Recognition of a bacterial hydrolase or acyltransferase by a minibinder

The target is a bacterial hydrolase or acyltransferase, or possibly one domain of it: MTSTAPAGITHGQTTSADGTALGYFRRGSGPALVITHGSISTSDQWIPATEHLAGHFTCYVHDRRGRGRSGDTAAYDLAAEVADIAAMMAIAGPGAHLLGHSYGALCTLAYAETHGVDGTLLLFEPPLAVDGPVAGAGLATYRTLVEAGDLEAALEFALVNFVRVPAEAVPEIRRTPLWESAVPLTPSWVRELEQIDSLGDDLTHYGAITTPVHLIAGTATTPFLFESAHALTGVLPRSGITELPGLDHFAHLVDPVGFAAVVRGAIGR

The starting binder has 74 residues: MRRSNLDPSDPSSLNIFLFWPVGMGVTESDDDELLRLAADFLRRAGDGLPETVREIAARNGVDLDALARFEDDD

Computed backbone of the complex, before any changes:
């Protein structure tokens, strides 16, 4: 019952437009697939799913700025994340596919608006303001907890108020390795939640995206995430959606085989 | 405190325990605790285990009977 180091993973580095170093892992062979992870995580969350994608794609998964093998800057906005994705897409080459999860899905949406995607764009549960602001008034409370160094309290607050899991689930999530990995990353979420809320609730500008887009949502995920994925199909001119029976926001960790199959099906590989 | 507060008959509750060892790169110590909790959860669910959980287990190569027996000290 021991974990082994993932075979076939190599690490690389590139540089974003603003000079920020971006660490990434690369895995597999075939058409390129760039993956952008969500909040309070690193590229490591994509090790399980890429094990089952590597026979079909060359996967590139960077650590978003401020964590892991990547650098950071004091100035931050969504455009910085877009520039980071542009650097990764340049490494991946023409025709690369792009997958974003959670906040990473919003980053890849923003990338597609300004750069387009020659391949398929896949969006796994982007958090949109379909039921009021994602963070709203809770952002000030979260910031205060982070600034006080109360990072476990900050994570509990965020799971209940931003991800919107039932409060009864938090003690159980606390027992998982996800908790230990996420707690030290809670400060990075403050600036990301600011960007999420700054997007507002008007989705019509995404209608300019001509890239084929495929939404992925769990049927057991929190209602606003499920509704967000479906709302995007209403404004994206070339879109489809796959619903994952009985799964939620962590489907890529819970069912990496099934998740990889959905990605393959959406791309047609 | 080896028992989950979550309802074993709720499919969304089970995802946390049953499949994170499949999908997570966990430490040896964390693996054992998570597997003990999953084993307890599977035993409490019994015949009430949802079909979606069985399907997820099957495609990820998880032997639910073996998992239910993981190191359950009396």
């Amino acid at each position: 019952m021991t974990s082994t180091a993932p075979a076939g993973i190599t690490h690389g580095q590139t540089t974003s437009a603003d000079g920020t170093a971006l660490g990434y892992f690369r895995r597999g062979s075939g058409p390129a697939l760039v993956i952008t992870h969500g909040s309070i995580s690193t590229s490591d969350q994509w090790i399980p799913a890429t094990e089952h994608l590597a026979g079909h794609f060359t996967c590139y998964v960077h650590d978003r700025r401020g964590r892991g093998r990547s650098g950071d800057t004091a100035a931050y906005d969504l455009a910085a994340e877009v520039a980071d994705i542009a650097a990764m897409m340049a490494i991946a080459g023409p025709g690369a596919h792009l997958l974003g999860h959670s906040y990473g899905a919003l980053c890849t949406l923003a990338y597609a608006e300004t750069h387009g995607v020659d391949g398929t764009l896949l969006l796994f549960e982007p958090p949109l303001a379909v039921d009021g602001p994602v963070a709203g008034a809770g952002l000030a409370t979260y910031r205060t907890l982070v600034e006080a160094g109360d990072l476990e309290a900050a994570l509990e607050f965020a799971l209940v108020n931003f991800v919107r899991v039932p409060a009864e689930a938090v003690p159980e999530i606390r027992r998982t390795p996800l908790w230990e990995s996420a707690v030290p990353l809670t400060p990075s979420w403050v600036r990301e939640l600011e960007q999420i809320d700054s997007l507002g609730d008007d989705l019509t500008h995404y209608g300019a995206i001509t890239t084929p887009v495929h939404l992925i949502a769990g049927t057991a995920t929190t209602p606003f995430l499920f509704e967000s994925a479906h709302a995007l199909t209403g404004v994206l001119p070339r879109s489809g959606i796959t619903e994952l029976p009985g799964l939620d926001h962590f489907a890529h960790l819970v069912d990496p085989v099934g998740f990889a199959a959905v990605v393959r099906g959406a791309i047609g590989r | 405190m080896r028992r989950s507060n979550l309802d074993p008959s709720d499919p969304s509750s089970l995802n946390i325990f049953l499949f994170w060892p499949v999908g997570m790169g966990v430490t040896e110590s964390d693996d054992d605790e998570l597997l003990r909790l999953a084993a307890d959860f599977l035993r409490r669910a019994g015949d009430g285990l949802p079909e979606t959980v069985r399907e997820i287990a099957a495609r990820n190569g998880v032997d639910l009977d073996a998992l239910a027996r993981f190191e359950d000290d009396d």

The site has two main parts. One runs from target P166 to L178 and includes the charged E172 and R175, followed by T176 and P177. The other runs from target P245 to G258, where the acidic D255 lies among the nonpolar L253, V254, P256 and V257. At the start, the binder's first helix spans both parts. Its N-terminal loop and second helix meet the former, and its third helix meets the latter. Every structure and outcome described here is computed rather than measured.

Each design makes substitutions in the best binder so far, called the incumbent, and is compared with it.

The first design combines R2->F in the N-terminal loop with F17->P in the first helix. Binder R2 only grazes target R175, while F17 rests against target E172. Predicted affinity decreases sharply, and no reliable pose emerges. Proline lacks an amide hydrogen and may disrupt the helix, although the effects of the two substitutions cannot be separated.

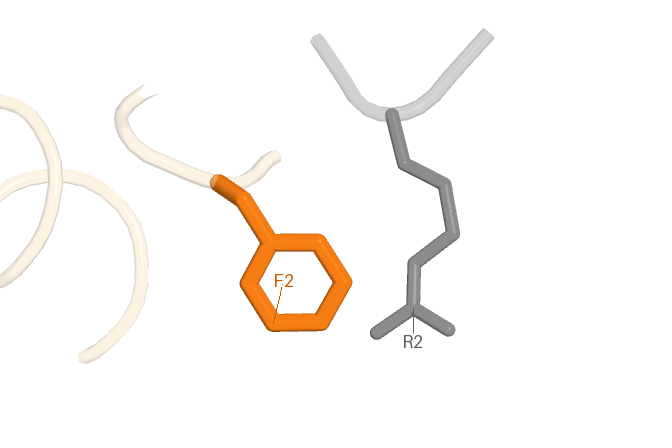
R2->F is shown with the variant laid onto the earlier pose, the old side chain gray and the new one orange; target residues, blue in close-ups, are too distant to be drawn here. The close-ups each come from a single predicted structure, whose polar contacts are dashed; some don't hold up in repeat predictions, and the text doesn't count them.

The substitution L37->R alters a second-helix leucine that lies against target R175. The design ranks about level with the starting binder, which stays the incumbent. The arginine forms a salt bridge with target E172 and a hydrogen bond to the backbone of R175. It also brings its positive charge close to that of R175, which may offset the gain.

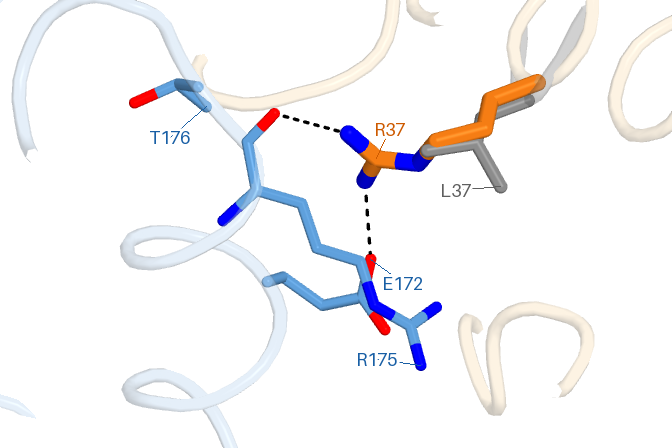
L37->R is shown with target E172, R175 and T176.

Next, N5->D in the loop accompanies E33->K in the second helix. Binder N5 makes a backbone hydrogen bond to target E172, and E33 brushes target R175. The pair comes out behind in the prediction. The pose shifts, D5 has only a glancing contact with target E168, and K33 finds no lasting partner. An aspartate may be unwelcome near these target glutamates, as may a lysine near R175, so either substitution could be responsible.

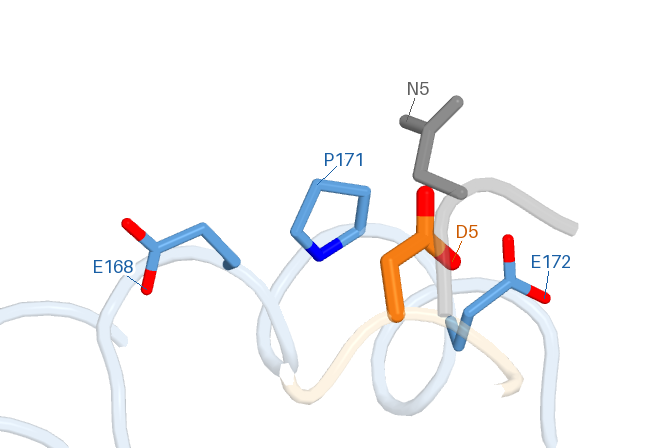
N5->D is shown with target E168, P171 and E172.

In the first helix, G23->S adds a small side chain where glycine is just within reach of target P48 and L253. Predicted affinity increases, and this design becomes the incumbent. Serine settles against L253. Elsewhere, binder N15 gains a hydrogen bond to the backbone of target D248, binder N60 reaches target P256, and binder M24 replaces W20 against target T176. The serine plausibly fills a small gap and adjusts the seating of the helix.

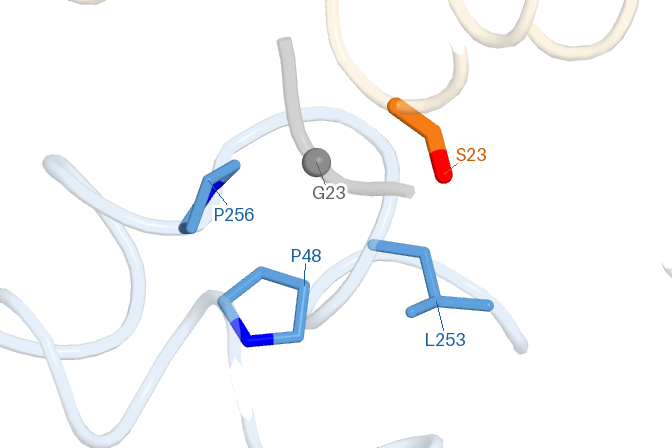
G23->S is shown with target P48, L253 and P256.

With S23 carried forward, T52->V exchanges a hydroxyl for a methyl group at a third-helix position that skims target P245. Predicted affinity is essentially unchanged, and threonine stays. Valine makes fuller contact with the proline, but this extra nonpolar contact seems to count for little.

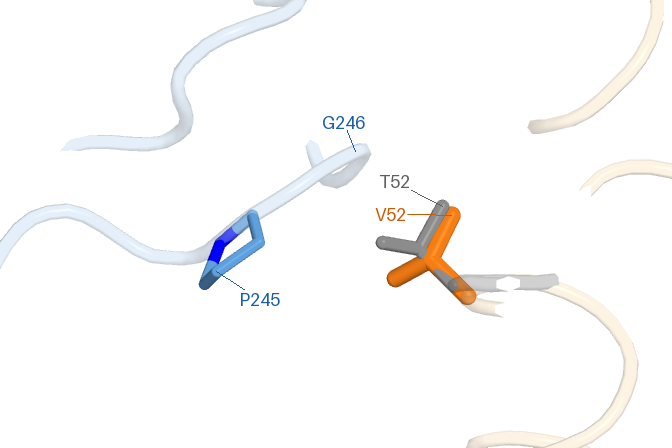
T52->V is shown with target P245 and G246.

Another design joins E33->Y to R59->T. Binder E33 has only its faint contact with target R175, whereas R59, in the third helix, forms a salt bridge with target D255 and lies along V257 and G258. The calculation strongly disfavors the pair and cannot place the binder with confidence. Threonine has neither the reach nor the charge of arginine, making the loss of R59 a likely cause, though the tyrosine may contribute.

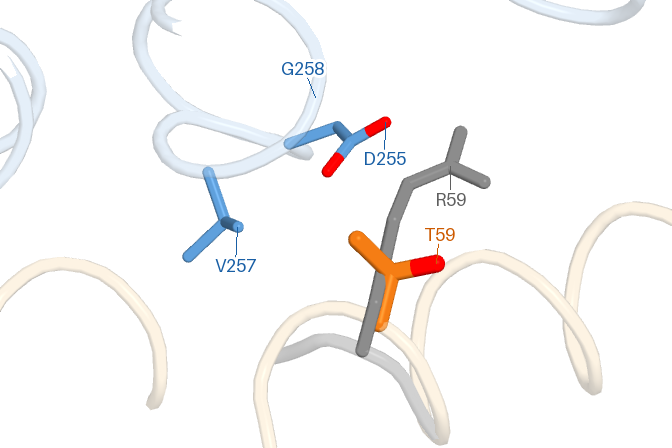
R59->T is shown with target D255, V257 and G258.

The substitution M24->Q is then paired with L37->R. In the incumbent, M24 of the first helix covers target T176 and P177, and binder L37 leans on target R175. This design ranks lower. The pose moves, Q24 meets target P48 instead, and R37 again bridges to target E172. Some nonpolar contacts form along the first helix, but hydrogen bonds are lost from binder N5 to target E172 and from binder N15 to target G246. Since L37->R alone makes little difference in the starting binder, suspicion falls on replacing a nonpolar methionine with a polar amide.

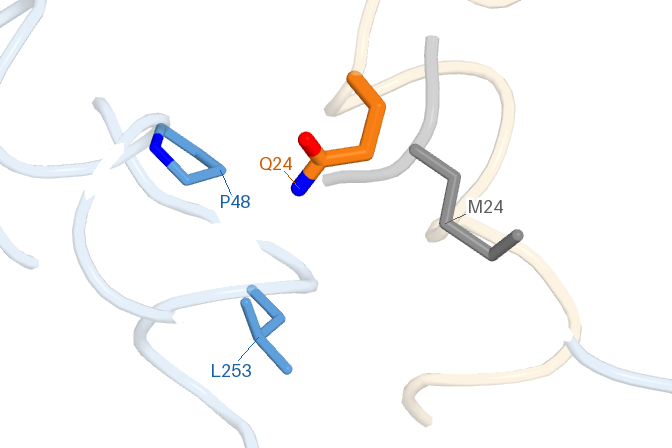
M24->Q is shown with target P48 and L253, the old binder laid onto the new pose.

The following design combines P21->V with L37->R. Binder P21 sits in the first helix without a consistent target contact, and L37 adjoins target R175. Predicted affinity is much higher, and both substitutions pass into the new incumbent. R37 forms its salt bridge with target E172 while lying against R175, and V21 engages the target no more than proline does. Binder S12 now meets target P166, and binder S23 hydrogen-bonds to the backbone of target L253. Binder N5 loses its bond to E172, and binder I16 leaves target I173. Removing a proline may let the helix adopt a more regular shape. However, P21->V is not tested alone, so the gain belongs to the pair.

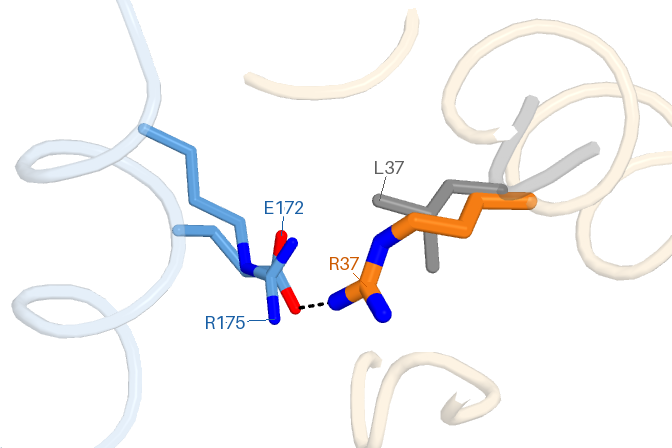
L37->R is shown with target E172 and R175.

One residue further along the first helix, V22->L enlarges a side chain nestled against target V254 and P256. The design falls far behind in the prediction. Leucine retains only V254, binder N60 also loses P256, and the hydrogen bond from binder S23 to target L253 disappears. The space apparently suits a compact valine, and a longer side chain may push its neighbors out of position.

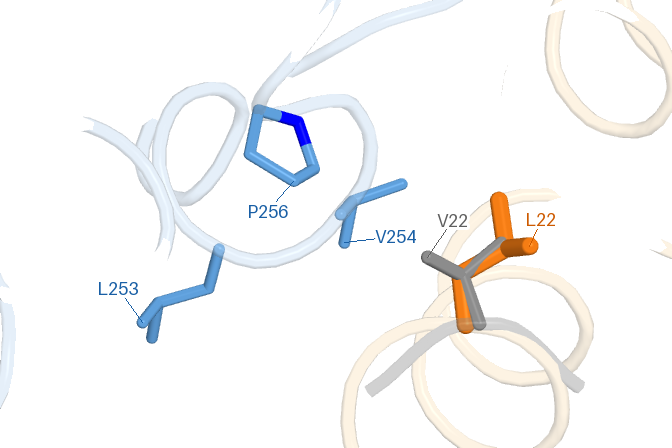
V22->L is shown with target L253, V254 and P256.

Near the beginning of that helix, P11->A replaces a proline in marginal contact with target A220. The calculation has no clear preference, and the incumbent stands. Alanine is just as peripheral, and proline is generally well tolerated at the start of a helix. The bond from binder S23 to target L253 is lost here too, which suggests that it is not decisive by itself.

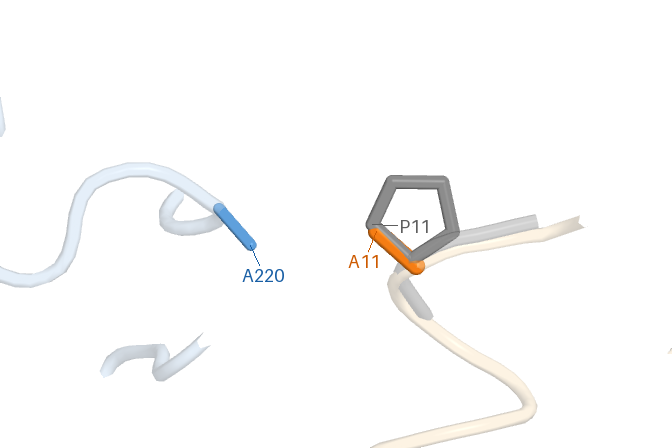
P11->A is shown with target A220.

In the third helix, N60->Q lengthens an amide side chain by a methylene group. The asparagine hydrogen-bonds to target D255 and the backbone of V257, and fits against P256 and V257. Predicted affinity is lower with glutamine. It keeps the packing but neither hydrogen bond, and binder R59 loses touch with target G258. The longer side chain probably carries its amide past these partners.

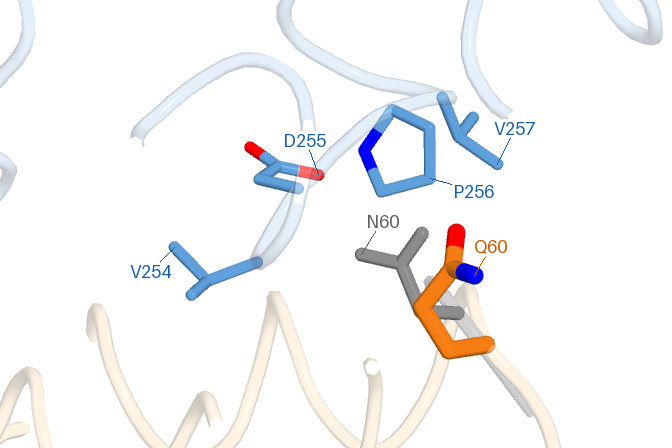
N60->Q is shown with target V254, D255, P256 and V257.

The substitution E33->D shortens the second-helix glutamate at the fringe of target R175 while preserving its charge. The ranking hardly moves, and glutamate is retained. Aspartate has no persistent target contact, consistent with a position that contributes little directly.

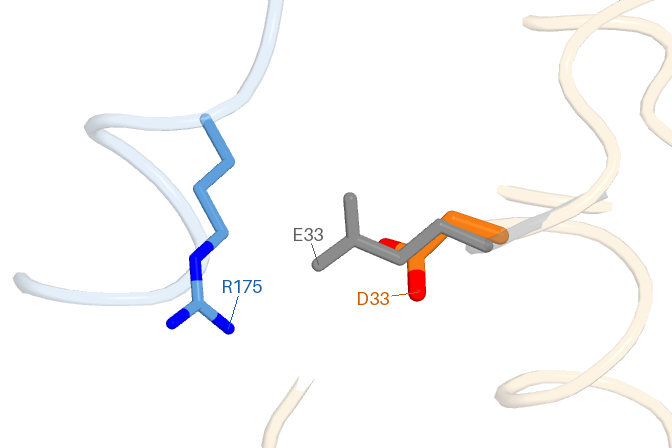
E33->D is shown with target R175.

A further design makes F19->Y and N60->H together. Binder F19, in the first helix, spans both parts of the site by touching target T176, L178, L253 and V254, while N60 has its hydrogen bonds to target D255 and V257. Predicted affinity stays about the same, and neither substitution is kept. Tyrosine preserves the contacts of phenylalanine. Histidine lies against target D255, P256 and V257 and keeps the backbone bond to V257, although the bond to D255 and the contact of binder R59 with target G258 are lost. Keeping that backbone bond may distinguish histidine from glutamine, but compensation by the tyrosine cannot be excluded.

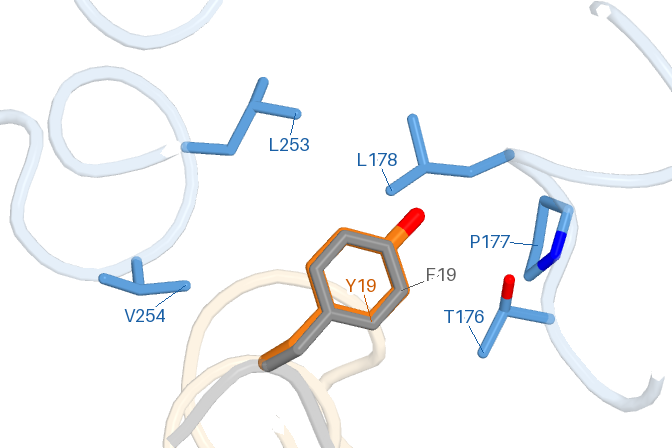
F19->Y is shown with target T176, P177, L178, L253 and V254.

In the N-terminal loop, S4->R replaces a serine that by now scarcely reaches target E172. The design comes out even in the prediction and is not adopted. Arginine rests on target E168 without forming a salt bridge, and binder S12 loses target P166. These small changes may cancel.

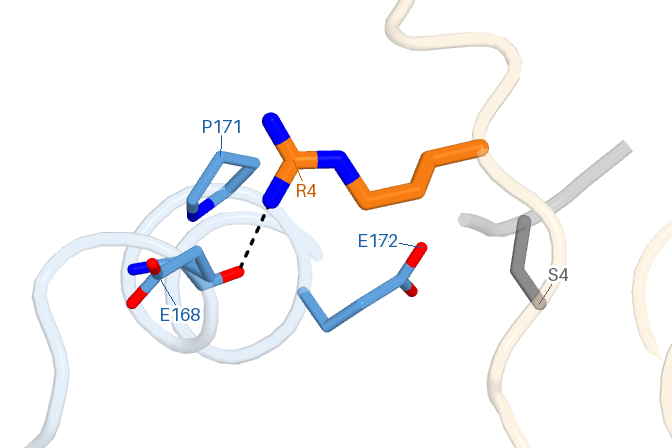
S4->R is shown with target E168, P171 and E172.

The substitution S23->M puts a long nonpolar side chain in place of the serine bonded to the backbone of target L253. It is disfavored by the calculation. Methionine touches L253 without the hydrogen bond, and binder I16 parts from target A169. Serine outranks glycine even before that bond appears, and the P11->A design loses it at no evident cost, so excess bulk may be the better explanation.

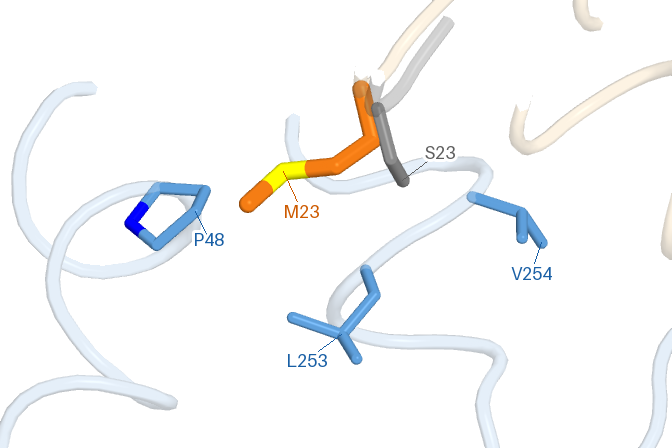
S23->M is shown with target P48, L253 and V254.

The best design overall carries P21->V, G23->S and L37->R. It ranks far higher than the starting binder, and its interface is predicted with confidence.

Its sequence is: MRRSNLDPSDPSSLNIFLFWVVSMGVTESDDDELLRRAADFLRRAGDGLPETVREIAARNGVDLDALARFEDDD

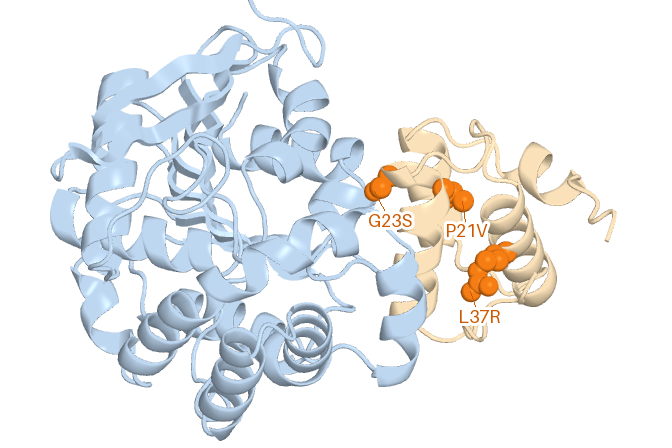
The whole final complex is shown with the target pale blue, the binder pale orange and the side chains that differ from the start as orange spheres.

For this target, the predictions favor a helix that lays nonpolar side chains across both parts of the site. An aromatic ring at binder position 19 joins target T176 and L178 to L253 and V254. A compact valine at 22 fits target V254 and P256, a small serine at 23 adjoins target L253, and methionine at 24 covers target T176 and P177. Polar contacts flank this core: binder N15 bonds to the backbone of target G246, binder R59 pairs with target D255, and position 60 appears to need a side chain that can hydrogen-bond to the backbone of target V257. Arginine at binder position 37, opposite target E172, is favored in combination with valine in place of proline at 21.

The predictions argue against leucine at binder position 22, methionine at 23 and glutamine at 60, each longer than the residue it replaces. On the less certain evidence of paired substitutions, they also discourage proline at 17, a polar amide at 24, loss of the arginine at 59, and aspartate at 5 together with lysine at 33. The single substitutions tried at the peripheral positions 4, 11, 33 and 52 leave predicted affinity much as it is.